Interviewer: The target is a thioredoxin from Opitutaceae, with this sequence: MESTSSLVSHATVADFASVALDASADRLVLVDFWAGWCGPCKAMSPVLDEIASTHPDTVKVVKVDVDSEQKLALDHGIRALPTLLLIKDRAVVKQLVGLQSAAAISEAVAAA

The starting binder is a nanobody: EVQLVESGGGLVQAGGSLRLSCVASGITISDHGLAWYRQPPGNERDWVATIMRKLTLYADSVKGRFTVSRDNAKNTLYLQMNSLEPEDTATYYCWDNNNQIWGQGTLVTVSS

Co-folded model of the target and the binder:
Amino acid sequence: MESTSSLVSHATVADFASVALDASADRLVLVDFWAGWCGPCKAMSPVLDEIASTHPDTVKVVKVDVDSEQKLALDHGIRALPTLLLIKDRAVVKQLVGLQSAAAISEAVAAA
Amino acid sequence: EVQLVESGGGLVQAGGSLRLSCVASGITISDHGLAWYRQPPGNERDWVATIMRKLTLYADSVKGRFTVSRDNAKNTLYLQMNSLEPEDTATYYCWDNNNQIWGQGTLVTVSS
Repeated sequence: MESTSSLVSHATVADFASVALDASADRLVLVDFWAGWCGPCKAMSPVLDEIASTHPDTVKVVKVDVDSEQKLALDHGIRALPTLLLIKDRAVVKQLVGLQSAAAISEAVAAA
Repeated sequence: EVQLVESGGGLVQAGGSLRLSCVASGITISDHGLAWYRQPPGNERDWVATIMRKLTLYADSVKGRFTVSRDNAKNTLYLQMNSLEPEDTATYYCWDNNNQIWGQGTLVTVSS
């Protein structure tokens, strides 16, 4: 299985605690709940890629495909896509529901 | 043009059942994230249920009593409401996550 190294990670139920929660001690973790059929999710993806690439020491992006990881979506009460959770020190500090602009995400990141 | 139209509301006695429909026109809603919300008289709009391709979610207050489903051939979202209670009285709205649009609502009144 090929290992992918990037500033954007994809999480499963098995590794979410490591890649998102544990990682949130060092960087603000943006958890993006998405699906392949979700148009607004596709529109938000390049914004998240840009944020991860321009702030690699302070921000990490973790993606969760809700079709594959239904338990994670249920456990976090995901009601609409996309949903972006901002996690710091293993706690959700902010939730953004729906398509978000680069400015809105950047503002939320700065305030966390 | 692009519309979501709810129907099936009405007056029902406590303990009864209703099935609400939300027919989409001008768009195809297969594979969309779709939801039901309700607005009790004089209150804010509350989330009821969400259906995605592989995932359904319900508010705690309706779990076990309401079932969300869809019929892609009819371009229609449904809400089956059983064991209705007076506190279920509200205007019910459907919502399409992918297009970010609301229906105009259908009133459900549950009498004791």

Where do they meet?

Designer: Every structure and outcome here is a computed prediction, with nothing measured experimentally. Numbering runs sequentially along each chain, not by an antibody scheme.

The target site combines loop residues W37, C38, V66, D67 and G77 to L81 with helical residues G39, P40, Q70, A73 and L74. The binder's CDR2 loop covers much of it. Its CDR3 loop meets target W37, A80 and L81, and its framework residue W47 rests against target R79. Each step is compared with the best design so far, called the reference.

Interviewer: Does T56→A in the binder tend to improve or spoil binding?

Designer: It is predicted to spoil it. T56 in CDR2 only grazes target L74, yet with alanine the binder cannot be placed reliably. So slight a contact doesn't explain the loss. The starting design remains the reference.

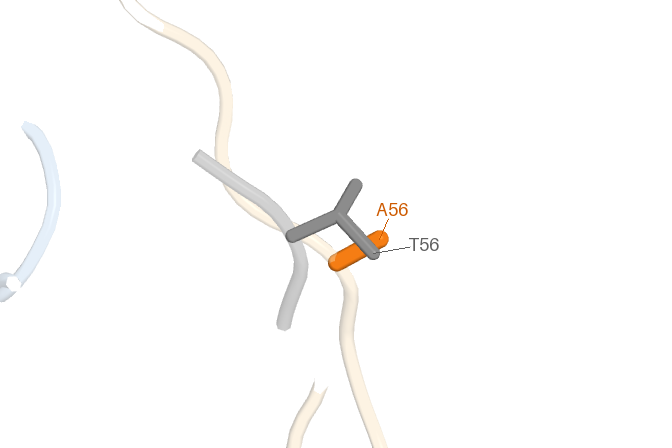
T56→A, with no target residue near enough to draw; close-ups show old side chains in gray, new ones in orange and target residues in blue. Dashes in these pictures mark polar contacts in a single prediction; some don't hold up in repeat predictions, and the text doesn't count them.

Interviewer: Would S30→R + L57→I hurt the binder's grip?

Designer: No, the predicted grip improves, and both mutations enter the reference. Position 30 in CDR1 makes no lasting target contact before or after. In CDR2, L57 lies against target L74 and I78, whereas isoleucine keeps only L74. The contacts don't account for the gain, and neither mutation can take the credit alone.

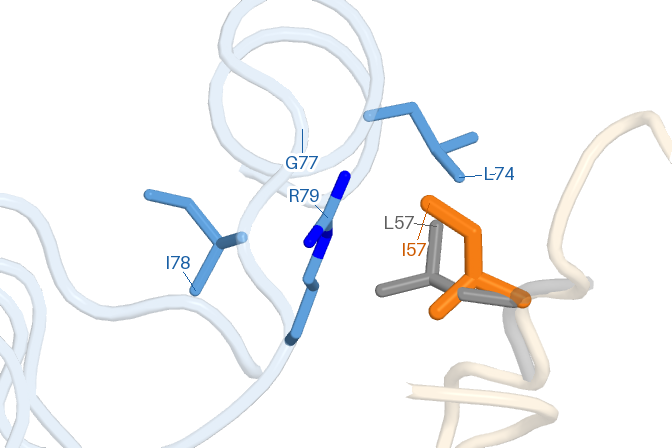
L57→I beside target L74, G77, I78 and R79.

Interviewer: Does L55→V + W95→S reduce the binder's hold?

Designer: Yes, the modelled hold is greatly reduced. Binder L55 touches target L74, and binder W95 covers target A80; the variant has no dependable bound arrangement. Both side chains shrink, so lost hydrophobic packing is plausible, though their effects can't be separated.

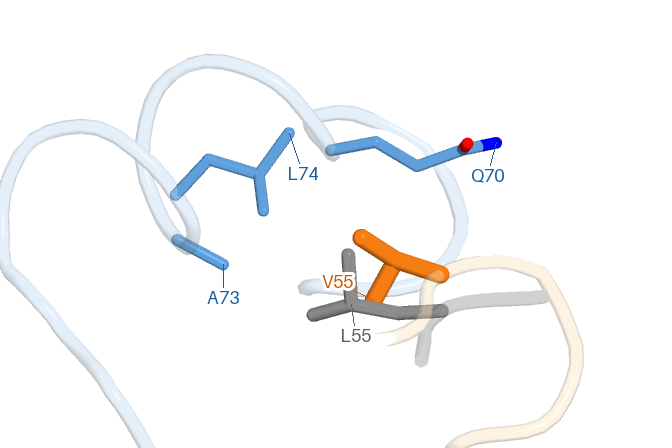
L55→V with target Q70, A73 and L74.

Interviewer: Is T50→I going to bind worse?

Designer: Yes, far worse in the prediction. Binder T50 sits against target R79 and hydrogen-bonds to its backbone. Isoleucine is bulkier and lacks the hydroxyl, which may be why no convincing complex emerges. Threonine stays.

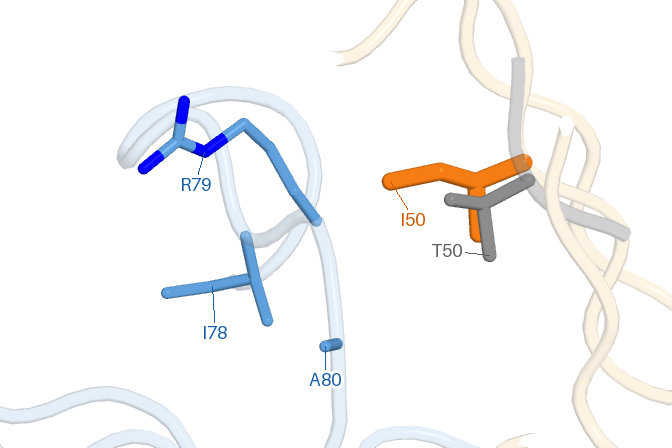
T50→I near target I78, R79 and A80.

Interviewer: What's the verdict on R53→Q + K54→L?

Designer: Unfavourable, with much weaker predicted binding. Binder R53 leans on target W37 and forms a salt bridge with target D67, which binder K54 also touches. The variant's placement is uncertain. Removing both positive charges beside that aspartate is a likely cause.

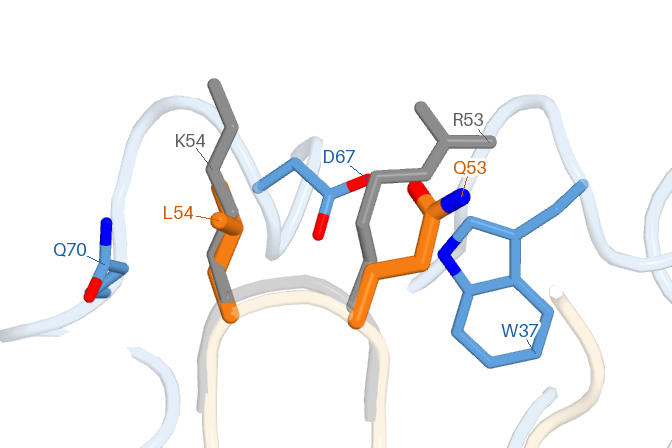
R53→Q + K54→L with target W37, D67 and Q70.

Interviewer: Predict the effect of R53→W + N97→M on complex formation.

Designer: It is predicted to be strongly disfavoured, with no clear binding geometry. Tryptophan cannot reproduce the salt bridge from binder R53 to target D67. In CDR3, N97 contacts target L81 and hydrogen-bonds to its backbone, a role methionine is poorly suited to. Either loss could matter.

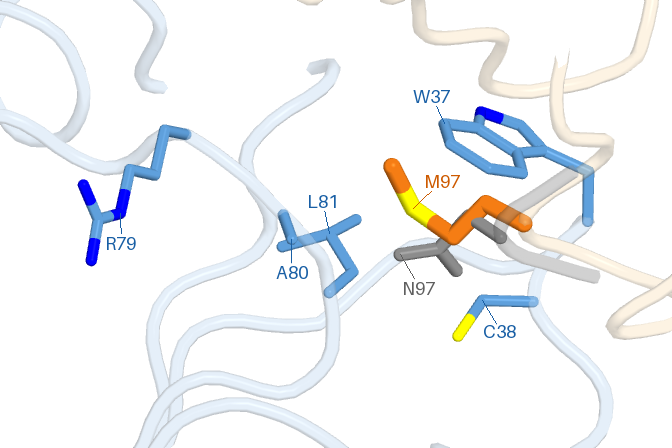
N97→M among target W37, C38, R79, A80 and L81.

Interviewer: Does N97→S alone improve binding or spoil it?

Designer: It spoils predicted binding and leaves the binder's position unresolved. Serine is polar but shorter than asparagine, so it may fail to reach the backbone of target L81.

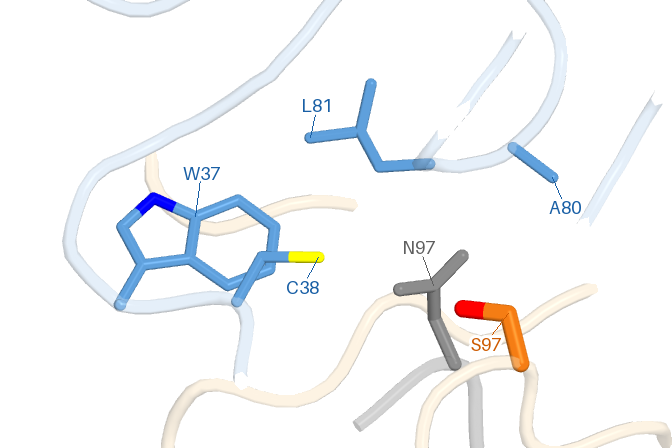
N97→S with target W37, C38, A80 and L81.

Interviewer: Would N97→Q weaken the grip?

Designer: No, binding is expected to hold about steady. Glutamine keeps the contact and backbone hydrogen bond with target L81 and also touches target A80, while binder Q100 loses contact with target P40. This suggests that an amide with enough reach is what counts here. Without a gain, the reference keeps N97.

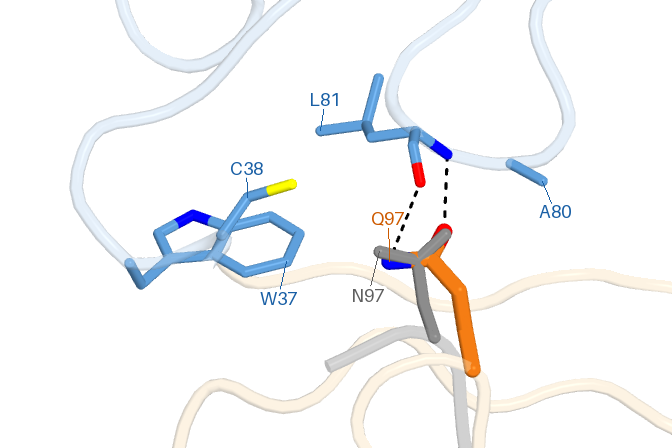
N97→Q with target W37, C38, A80 and L81.

Interviewer: Does M52→Y loosen the hold?

Designer: Yes, the predicted hold drops sharply. Binder M52 nestles among target W37, A80 and L81, and tyrosine yields no trustworthy complex. A flexible methionine probably fits a space that a rigid aromatic ring cannot.

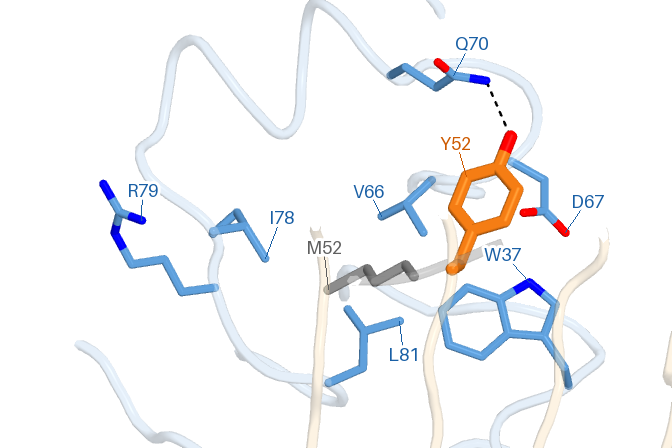
M52→Y amid target residues including W37, I78, R79 and L81.

Interviewer: Will N98→H bind the target worse?

Designer: Yes, it is computed to bind worse. Binder N98 touches target W37 and hydrogen-bonds to its backbone. With histidine the arrangement is in doubt; its ring may not present a hydrogen-bonding group in the same place.

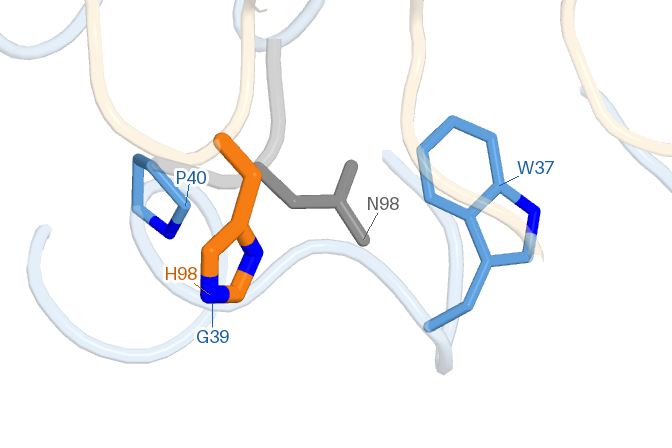
N98→H near target W37, G39 and P40.

Interviewer: What's the verdict on G33→W + R53→N?

Designer: Strongly unfavourable for predicted binding, with no settled placement. Binder G33 just brushes target W37, so tryptophan might crowd that spot. Asparagine also gives up the charge that binder R53 offers target D67. The blame could lie with either or both.

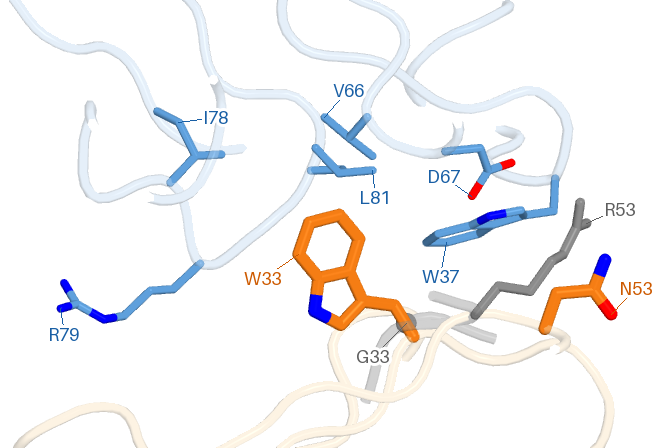
G33→W + R53→N with target residues including W37, V66 and D67.

Interviewer: Does L55→Y tend to help or harm binding?

Designer: It is predicted to help greatly. In the reference, binder L55 contacts only target L74. Tyrosine spreads across target V66, Q70, A73 and L74 and hydrogen-bonds to the backbone of I78. Its ring appears to fill space between helix and loop, while its hydroxyl can supply a polar anchor. Y55 joins R30 and I57 in the reference.

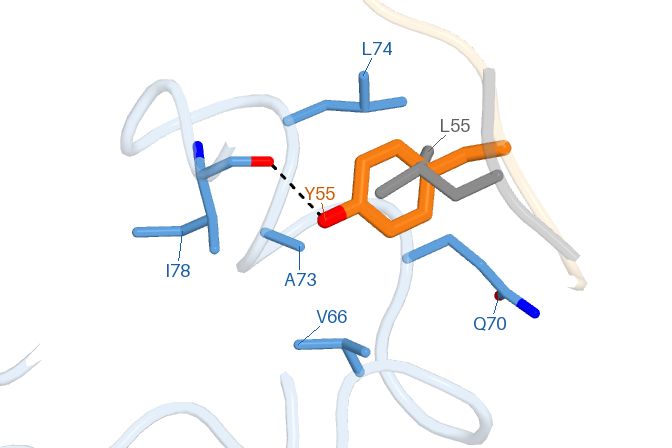
L55→Y with target V66, Q70, A73, L74 and I78.

Interviewer: Would D31→K + M52→V hurt the grip?

Designer: Yes, predicted binding weakens severely, and the bound arrangement becomes unreliable. Binder D31 only skims target W37, whereas binder M52 fits against target W37, A80 and L81. Valine may be too short to span them, although the charge reversal at 31 could contribute.

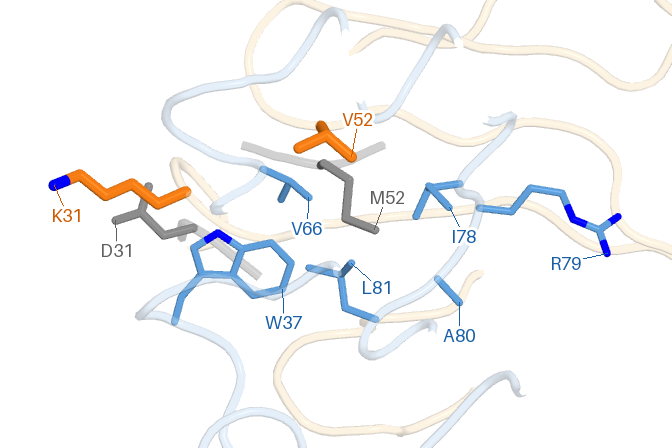
D31→K + M52→V with target residues including W37, A80 and L81.

Interviewer: Does D31→E + I57→Q reduce the hold?

Designer: Yes, the computed hold is reduced. Binder position 31 stays at the fringe of target W37. In the current reference, binder I57 lies against target L74, G77 and R79; glutamine trades that packing for a hydrogen bond to the L74 backbone. That looks like a poor exchange, though the pair doesn't isolate it.

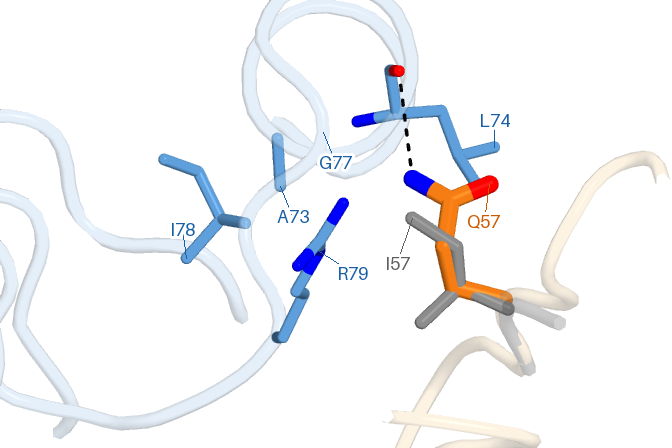
I57→Q beside target A73, L74, G77, I78 and R79.

Interviewer: Is H32→L + N97→W going to bind worse?

Designer: Yes, far worse as modelled. Binder L32 gains packing against target W37, but binder W97 touches target A80 in place of L81, losing the backbone hydrogen bond. Binder W95 loses target A80, and binder N98 leaves target W37 to bond with the backbone of G39. The bulky tryptophan may be displacing CDR3.

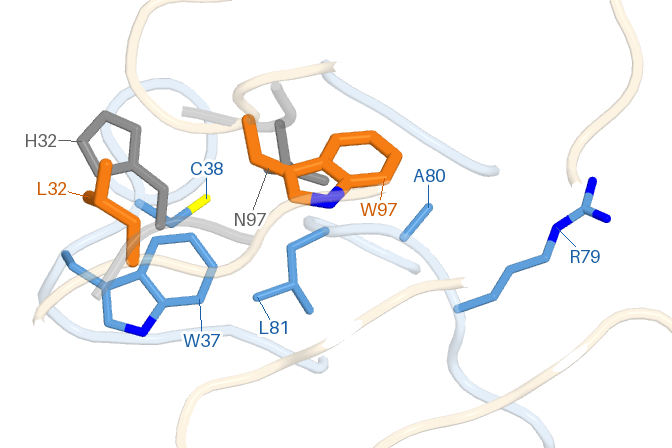
H32→L + N97→W with target W37, C38, R79, A80 and L81.

Interviewer: What's the verdict on H32→S?

Designer: Favourable: predicted binding improves, and S32 enters the reference. Histidine and serine at this CDR1 position both make only marginal contact with target W37, so the contacts leave the gain unexplained.

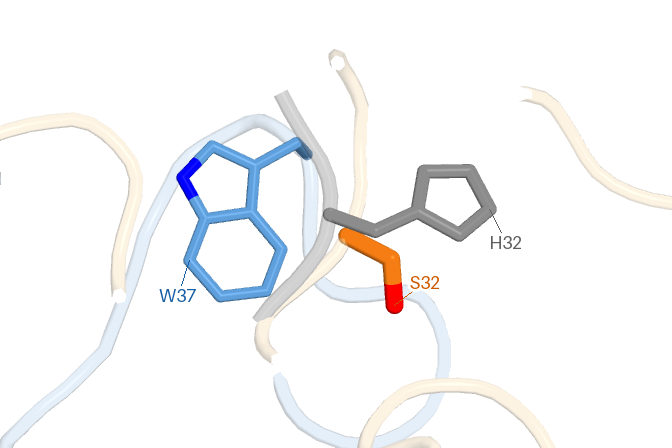
H32→S beside target W37.

Interviewer: Predict how D31→S + T56→G affects complex formation.

Designer: It is predicted to be strongly disfavoured. Binder positions 31 and 56 still only graze target W37 and L74, respectively. Elsewhere, binder Y55 gains a hydrogen bond to the backbone of target V66, but binder M52 loses target A80, and binder K54 loses target D67 and Q70. Since alanine at 56 also fares worse, threonine may help shape CDR2, though S31 could share the blame.

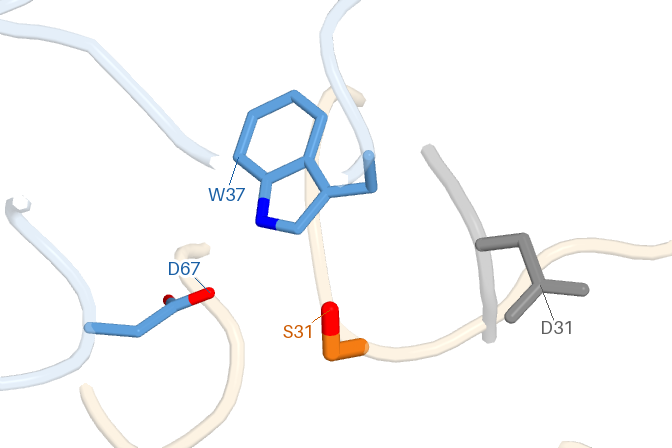
D31→S with target W37 and D67, the old binder overlaid on the new pose.

Interviewer: Which design comes out best overall?

Designer: The one carrying S30→R + H32→S + L55→Y + L57→I. It is predicted to bind far better than the start, with a confidently modelled interface. Its sequence is: EVQLVESGGGLVQAGGSLRLSCVASGITIRDSGLAWYRQPPGNERDWVATIMRKYTIYADSVKGRFTVSRDNAKNTLYLQMNSLEPEDTATYYCWDNNNQIWGQGTLVTVSS

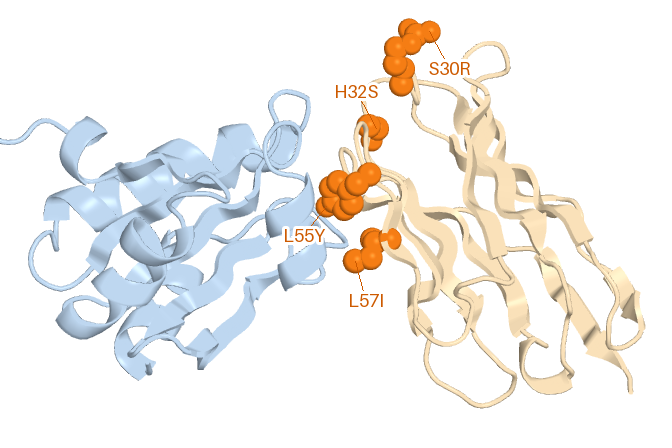
The whole final complex, with the target pale blue, the binder pale orange and side chains that differ from the start as orange spheres.

Interviewer: What does this target want from a binder?

Designer: The predictions favour close packing combined with hydrogen bonds to the target's exposed loop backbone. Tyrosine at binder position 55 is the clearest example, lying along the helix while bonding to target I78. The other backbone anchors are binder T50 to target R79, asparagine or glutamine at 97 to target L81, and binder N98 to target W37.

Around those, the predictions favour flexible methionine at 52, a hydrophobic side chain at 57, and positive charge at 53 and 54 facing target D67, although the evidence for 53, 54 and 57 comes only from paired mutations. Binder W47 and W95 provide aromatic surface against target R79 and A80. At the binder's margins, serine is preferred to histidine at 32, and threonine is worth keeping at 56.

They argue against tyrosine at 52, replacing backbone anchors with side chains that lack the reach or polarity, and stripping charge from beside target D67. They also warn against assuming that a residue is free to change because it hardly meets the target.